Side-chain swaps in a minibinder against chorismate mutase

The target is chorismate mutase from Maribacter, possibly a single domain of it: MQTEAVYSSDLTFNLEIWKRELKFHLSELDMFQKKLEEIAGREDNGQSSLDLENFQNRILIERDAIGKLLHRCRAKLGNLHSADHYKNIDGQVQYEKRPLYDDLKHYIKLHYDFKEDIMEFFLKWL

The starting design is a 65-residue minibinder: SYEERIREIAARLREAPDNPEAAEFLIDALDGELRHIPDPDDPRARRLIAETEAIVAAIEARQAQ

This is the structural model for those sequences.
């Protein structure tokens, strides 16, 4: 079951909350990237260089995933605006919810797994 | 949950080795989490914020010595 009848205002509110969360995670990734660059500037971190490369690659992957998820959230919001011209008397519309919601939940888990890993790395090498 | 994340970071800050860089990183991470709490006026959130800010203040005072 992939579609639900919802009020467009409720769906808009939920999508704006998701956008806020994704933007917060981008700011966290910016902080992590800056700290990785500080550690990379130290000459005595031989073993850490492999981990640094791995974490930097994971940040790039997350930034790409967030960018795609933000685009999908914005597109869904745009579709809600267009659907307002065709919605029923109650203001309800039919929207496919599950694929984006599932992808958001999957991404959130990956982000907090990454955050745990990178924070442990920072505590080891700072 | 945000509460679990905040309490975990705060615990690491209290137990971190004497390392100003690690403390600064953890404080910055806590500040981000505190500023992103969805309903900061909720009584449970207010207690968490107050407890966390007290821990940070104690660590910052120690770092200034």
């Amino acid at each position: 079951m992939q579609t639900e009848a919802v009020y467009s205002s409720d769906l808009t509110f939920n999508l704006e909350i998701w956008k806020r969360e994704l933007k917060f995670h981008l700011s966290e990734l910016d902080m992590f990237q800056k700290k990785l660059e500080e550690i990379a500037g130290r000459e005595d971190n031989g073993q850490s260089s492999l981990d640094l490369e791995n974490f930097q690659n994971r940040i790039l992957i997350e930034r790409d995933a967030i960018g795609k998820l933000l685009h999908r959230c914005r597109a869904k919001l745009g579709n809600l605006h267009s659907a307002d011209h065709y919605k029923n008397i109650d203001g309800q519309v039919q929207y496919e919810k599950r694929p984006l919601y599932d992808d958001l939940k999957h991404y959130i888990k990956l982000h907090y797994d990454f955050k745990e890993d990178i924070m442990e790395f920072f505590l080891k090498w700072l | 949950s945000y509460e679990e994340r905040i309490r975990e970071i705060a615990a690491r800050l209290r137990e971190a080795p004497d390392n100003p860089e690690a403390a600064e990183f953890l404080i910055d991470a806590l500040d981000g989490e505190l500023r992103h709490i969805p309903d900061p006026d909720d009584p449970r959130a207010r207690r968490l914020i107050a407890e966390t800010e007290a821990i940070v203040a104690a660590i910052e005072a120690r770092q200034a010595q």

All structures here are computed rather than measured, as is every verdict on whether a swap helps or harms binding.

The binder sits on a mostly helical surface. Its first helix places Arg5, Ile9 and Arg12 against target Tyr112, Met119 and Leu123, and a loop residue, Asn19, hydrogen-bonds to the backbone of target Leu126. Along its second helix, Phe25 rests in a largely hydrophobic patch, Glu21 and Glu33 form salt bridges, and His36 lies against target Arg20 and Phe24.

Trial 1. Leu26Lys and His36Tyr replace second-helix residues that rest on target Leu123 and on target Arg20 and Phe24, respectively. Our model estimates that the pair greatly diminishes binding, and it finds no reliable pose. Putting a charge against leucine may be costly, but either swap could be responsible.

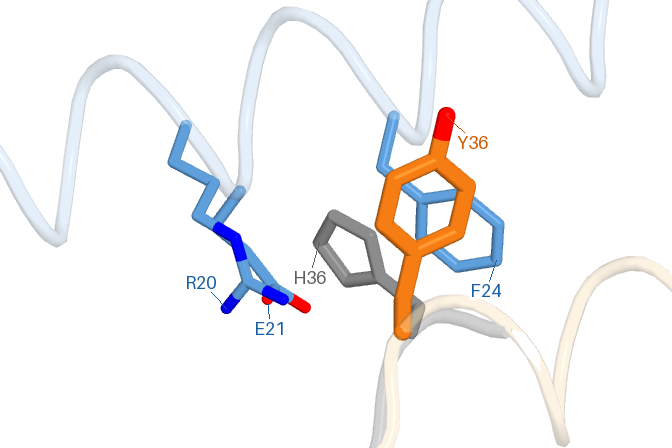
His36Tyr, overlaid on the earlier pose near target Arg20, Glu21 and Phe24, with the old side chain gray, the new one orange and target residues blue. Here and below, any dashes link polar atoms that lie close in one sampled model; the text goes by what most predictions agree on, which may be fewer bonds.

Trial 2. Ala29Tyr enlarges a second-helix residue that grazes target Met31 and Met119, while Ile55Leu alters a third-helix residue with no lasting target contact. Adding both should leave binding about the same. The tyrosine lies against target Phe32, Lys115 and Met119 and hydrogen-bonds to the lysine, yet these contacts bring no clear benefit. Neither swap is kept.

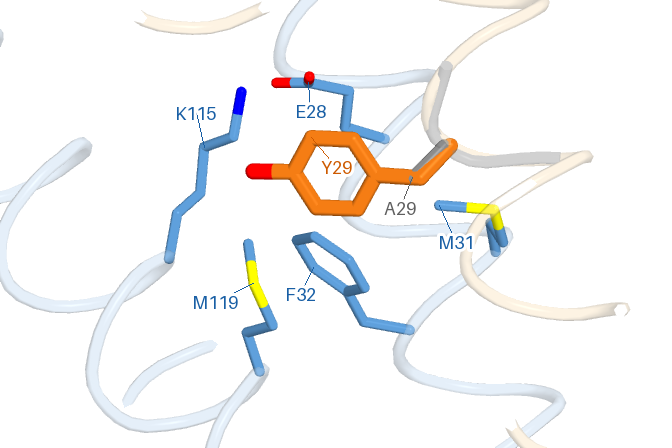
Ala29Tyr beside target Met31, Phe32, Lys115 and Met119.

Trial 3. Gly32Arg adds a long, charged side chain where the second helix only brushes target Phe24. In this variant, predicted recognition of the target is far poorer than in the best design so far. No convincing pose emerges, so contacts cannot tell us why this design fails to accommodate it.

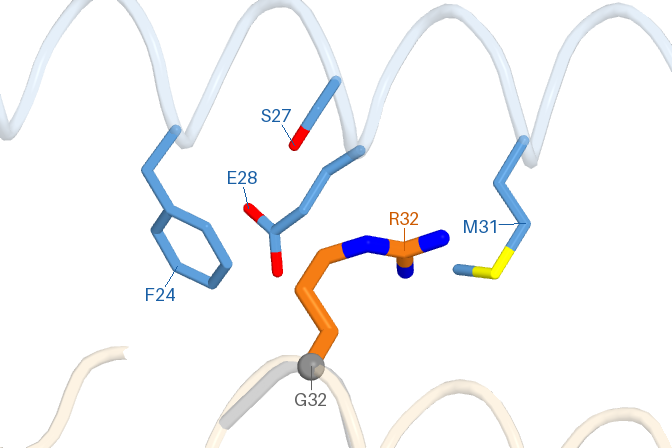
Gly32Arg, overlaid on the earlier pose near target Phe24, Glu28 and Met31.

Trial 4. Glu21Ser removes a salt bridge to target Arg42, and Phe25Val shrinks the residue lying among target Met31, Phe32, Lys35, Met119, Phe122 and Leu126. Carrying both, the binder is expected to interact much more weakly, with no dependable pose. Valine probably leaves the patch underfilled, though the lost charge may also matter.

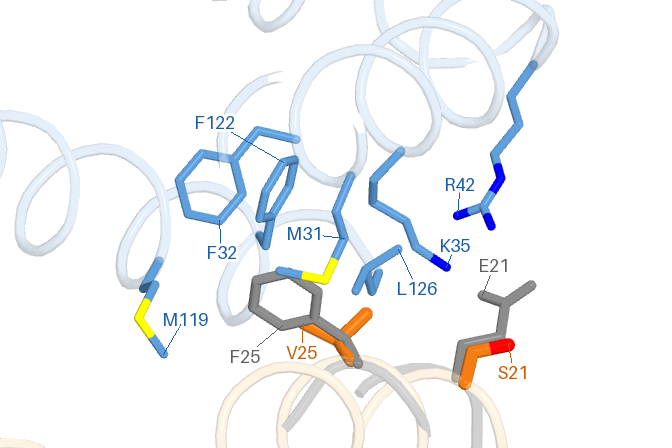
Phe25Val and Glu21Ser, overlaid on the earlier pose near target Phe32, Arg42 and Phe122.

Trial 5. Arg12Asn shortens a residue that pairs with target Glu116 and leans on target Leu123, while Glu21Lys reverses the charge facing target Arg42. The binder ends up with far worse predicted binding and no settled placement. Giving up two salt bridges at once is a plausible cause.

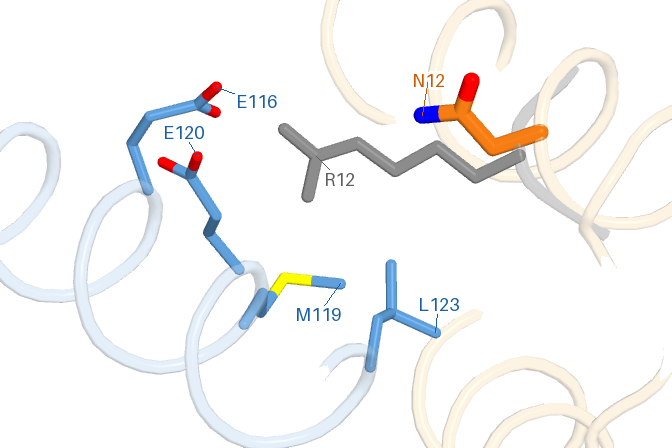
Arg12Asn, overlaid on the earlier pose near target Glu116, Glu120 and Leu123.

Trial 6. Ala22Leu enlarges a second-helix residue that just reaches target Leu123 and Leu126. Our model estimates that it boosts binding. The new side chain nestles against both leucines, probably burying greasy surface that alanine leaves open, although binder Ile9 and Leu26 lose contacts. The swap is carried forward.

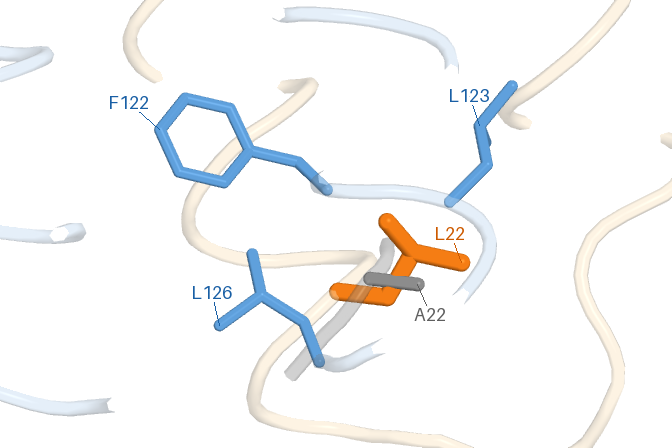
Ala22Leu beside target Phe122, Leu123 and Leu126.

Trial 7. Arg5Phe replaces a residue that hydrogen-bonds to target Tyr112 but sits near the like-charged target Lys115. Arg12Leu replaces one that now pairs with target Glu120 and touches target Leu123. Adding them should weaken binding. Phe5 contacts target Tyr112, Lys115 and Met119, and Leu12 still meets target Leu123, but the lost polar bonds may outweigh this packing.

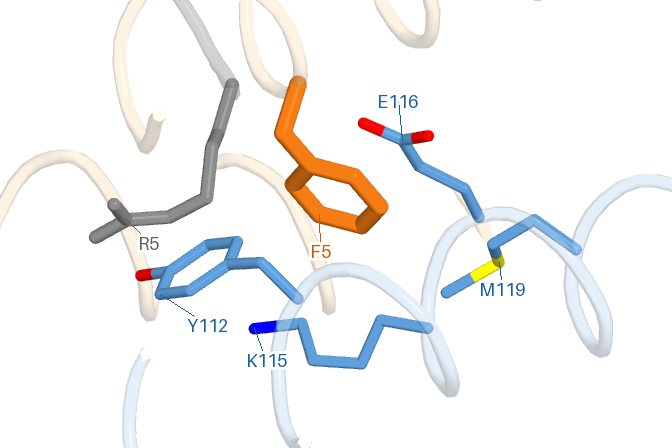
Arg5Phe beside target Tyr112, Lys115 and Met119.

Trial 8. Glu33Lys reverses a charge that pairs with target Lys115 and lies near target Glu28. His36Tyr changes a residue that touches target Arg20, Glu21 and Phe24, hydrogen-bonding to the first two. Predicted recognition is far poorer in this variant, and its placement is uncertain. Lysine facing lysine could be the trouble, as could the bulkier ring.

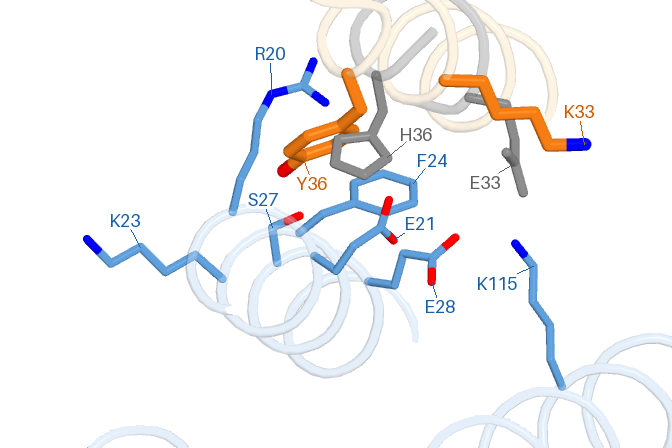
His36Tyr and Glu33Lys, overlaid on the earlier pose near target Phe24, Glu28 and Lys115.

Trial 9. Glu24Lys and Asp28His replace second-helix acids that graze target Lys35 and Met31, respectively. Carrying them, the binder forms a much weaker modelled interaction, without a trustworthy pose. Such light contacts explain little, though extra positive charge near target Lys35 may be unwelcome.

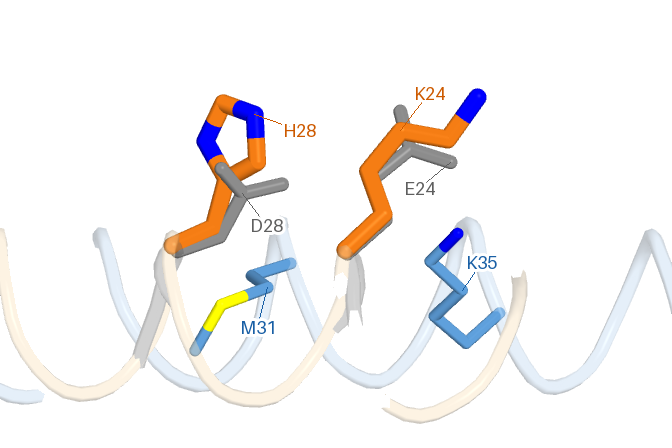
Asp28His and Glu24Lys, overlaid on the earlier pose near target Met31 and Lys35.

Trial 10. Arg12Ala trims the residue contacting target Glu120 and Leu123, and Ala29Phe enlarges one that skims target Met31. As for this pair, the binder is predicted to bind worse. Phe29 reaches target Phe32, Lys115 and Met119, while Ala12 has no salt bridge and hardly meets target Leu123. Since a similar ring at position 29 is tolerated in trial 2, losing the arginine seems the likelier cause.

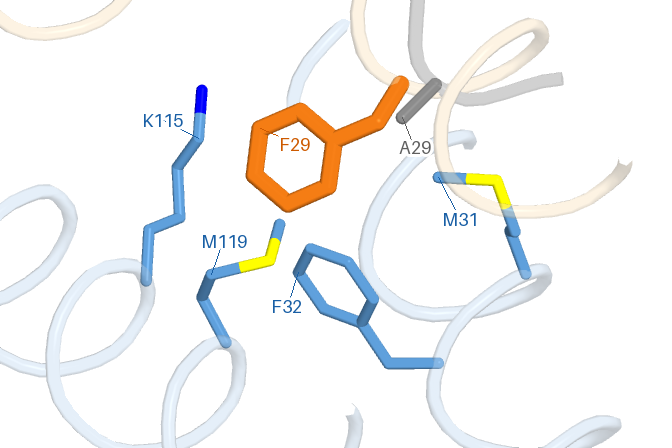
Ala29Phe beside target Met31, Phe32, Lys115 and Met119.

Trial 11. Glu21Phe and Leu22Trp put aromatic rings in place of the partner of target Arg42 and the leucine resting on target Leu123 and Leu126. Our model estimates that binding falls sharply, and it cannot place the binder with confidence. Crowding or the missing salt bridge could be to blame.

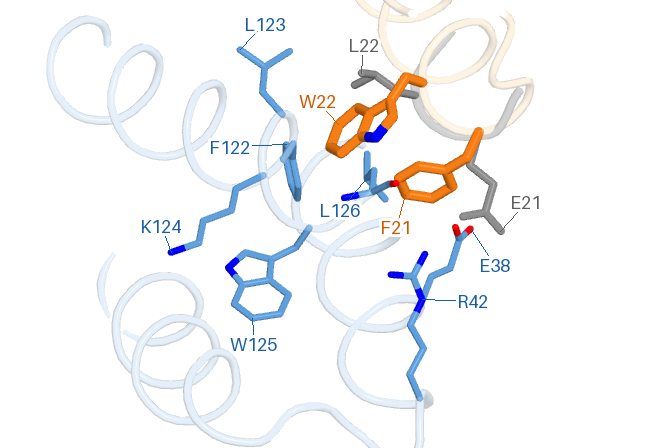
Leu22Trp and Glu21Phe, overlaid on the earlier pose near target Arg42, Leu123 and Leu126.

Trial 12. Arg5Tyr changes the residue beside target Tyr112 and Lys115, and Ala29Ile changes the one lightly touching target Met31. Adding both should make binding much tighter. Tyr5 lies against the same two residues without the charge repulsion, while Ile29 fits against target Met31 and Phe32. Both plausibly help, although their shares cannot be separated, and both are carried forward.

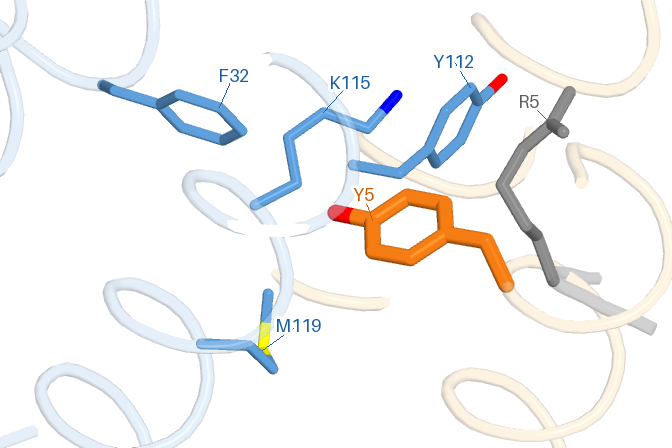
Arg5Tyr beside target Phe32, Tyr112, Lys115 and Met119.

Trial 13. Tyr5Arg undoes the swap beside target Tyr112 and Lys115, and Glu21Arg reverses a charge that pairs with target Arg42 near target Glu38. In this variant, predicted recognition is poorer than in the best design so far. Arg5 hydrogen-bonds to target Tyr112 and Arg21 to the backbone of target Leu126. However, they face target Lys115 and Arg42, respectively, and repulsion probably outweighs those bonds.

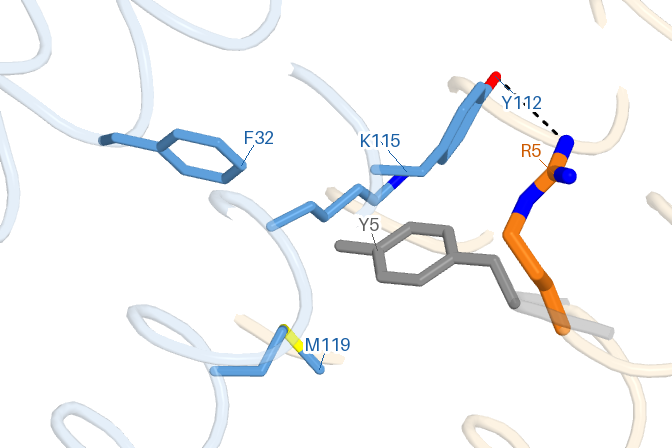
Tyr5Arg beside target Phe32, Tyr112, Lys115 and Met119.

Trial 14. Glu21Gln neutralizes the partner of target Arg42, and His36Ile replaces the ring lying on target Phe24. Carrying these swaps, the binder is expected to interact far more weakly, and no reliable pose appears. Glutamine keeps the shape of glutamate, which hints that charge matters, but the loss of histidine could equally be responsible.

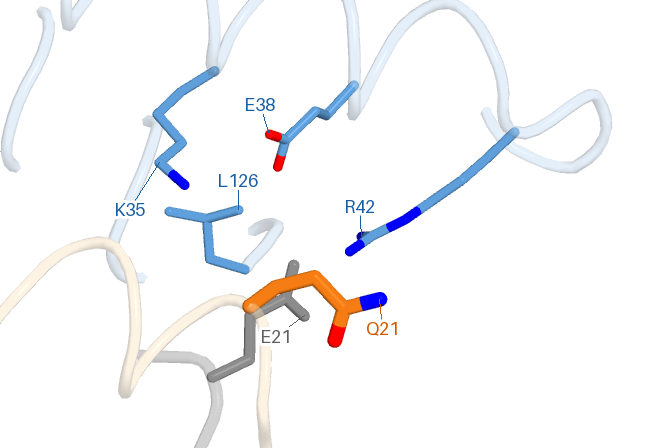
Glu21Gln beside target Lys35, Glu38, Arg42 and Leu126.

Trial 15. Ala16His alters a loop residue with no stable target contact, and Gly32Arg again extends the position brushing target Phe24. The binder ends up with better predicted binding. His16 only grazes target Leu123, while Arg32 lies against target Phe24 and Met31, presumably using its hydrocarbon stem. The contrast with trial 3 suggests that arginine here depends on the intervening swaps, or on His16. Both swaps are kept.

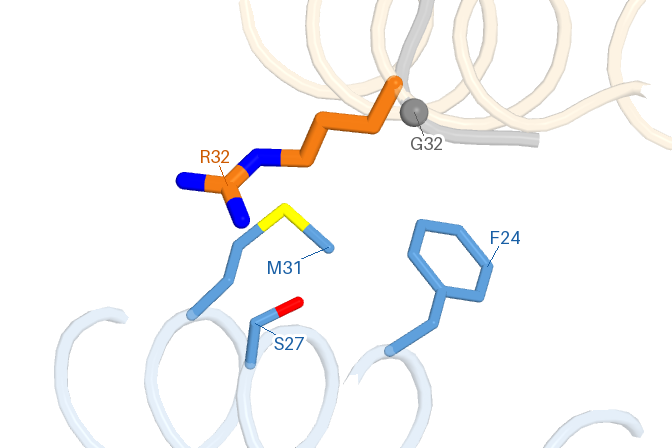
Gly32Arg beside target Phe24, Ser27 and Met31.

Trial 16. Phe25Arg replaces the ring surrounded by target Met31, Phe32, Lys35, Phe122 and Leu126. Our model estimates that this greatly diminishes binding, leaving no credible pose. A positive charge probably suits neither the oily patch nor the lysine bordering it.

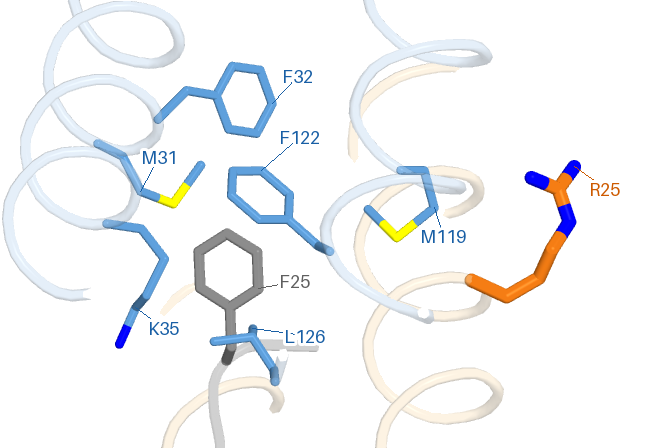
Phe25Arg, overlaid on the earlier pose near target Met31, Phe32, Lys35 and Phe122.

Trial 17. Leu26Ile reshapes a residue now resting on target Met119, and Glu33Gln neutralizes one that touches target Phe24 and pairs with target Lys115. Adding them should make binding much weaker. Ile26 keeps its contact and Gln33 hydrogen-bonds to target Glu28, but the binder shifts and its first helix loses contacts, including the salt bridge to target Glu120. The bridge to target Lys115 may have been holding the pose.

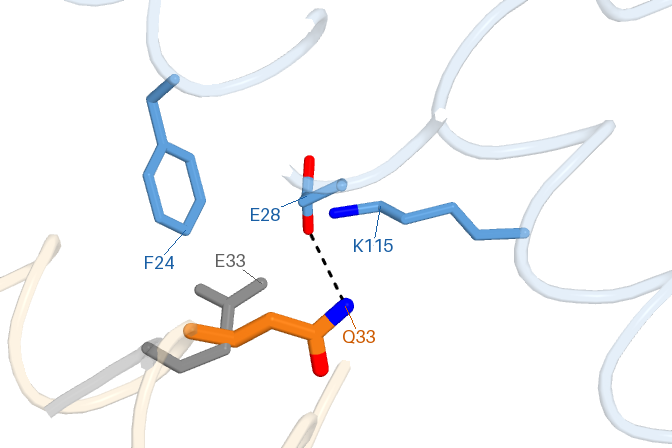
Glu33Gln beside target Phe24, Glu28 and Lys115.

Trial 18. Arg12Lys changes the residue meeting target Glu120 and Leu123, and Leu22Val shortens the one against target Leu123 and Leu126. Predicted recognition in this variant roughly equals that of the best design so far. Lys12 preserves both contacts and adds target Met119. Val22 holds only target Leu126, but binder His16 now settles against target Leu123, perhaps compensating. Neither swap is kept.

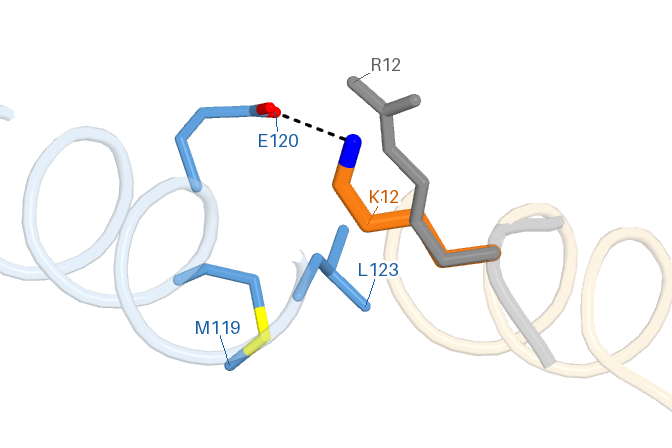
Arg12Lys beside target Met119, Glu120 and Leu123.

Trial 19. Phe25Tyr adds a hydroxyl to the ring set among target Met31, Phe32, Lys35, Phe122 and Leu126. Carrying it, the binder forms a far weaker modelled interaction. It adopts a different pose, with Tyr25 against target Ile17, Trp18, Glu21 and Tyr101. The original patch apparently offers the hydroxyl no room or no partner.

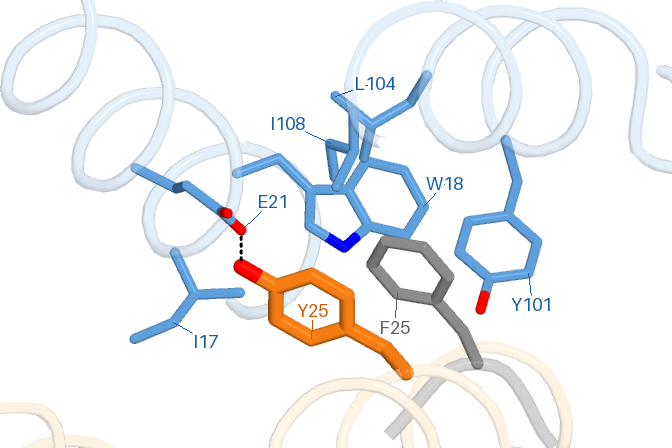
Phe25Tyr near target Ile17, Trp18, Glu21 and Tyr101, with the earlier binder overlaid on the variant's pose.

The best design overall comes from trial 15 and carries Arg5Tyr, Ala16His, Ala22Leu, Ala29Ile and Gly32Arg. It has a confidently modelled interface and is predicted to bind far better than the starting design: SYEEYIREIAARLREHPDNPELAEFLIDILDRELRHIPDPDDPRARRLIAETEAIVAAIEARQAQ

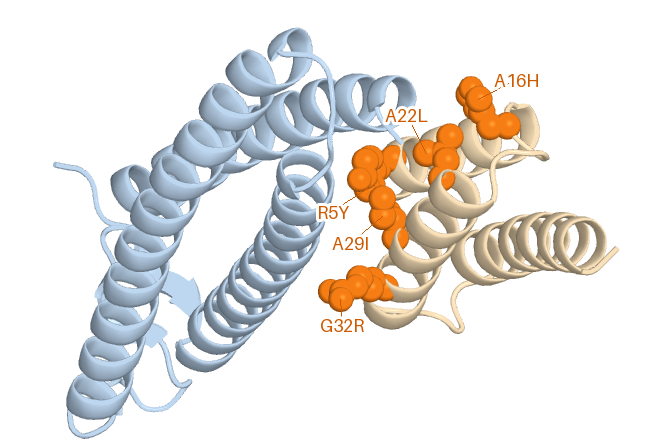
The whole final complex, with the target pale blue, the binder pale orange and side chains that differ from the start as orange spheres.

For this target, the predictions favor a hydrophobic center built around phenylalanine at binder position 25, where arginine and even tyrosine fare badly. Around it, they favor medium-sized aliphatic side chains: leucine, or perhaps valine, at 22 against target Leu126, and isoleucine at 29 against target Met31. Tyrosine at 5 suits target Tyr112 and Lys115, although its gain is shared with the swap at 29. Arginine at 32 can cover target Phe24 and Met31, but is favored only in the later design that also has His16.

At the edges, the predictions favor complementary charges: arginine or lysine at binder position 12 for target Glu120, and glutamates at 21 and 33 for target Arg42 and Lys115. Histidine at 36 also seems worth keeping. These preferences are less certain because they come from paired swaps. The changes to avoid are polar groups at position 25, added positive charge facing the target's basic residues, and giving up a salt bridge for extra packing.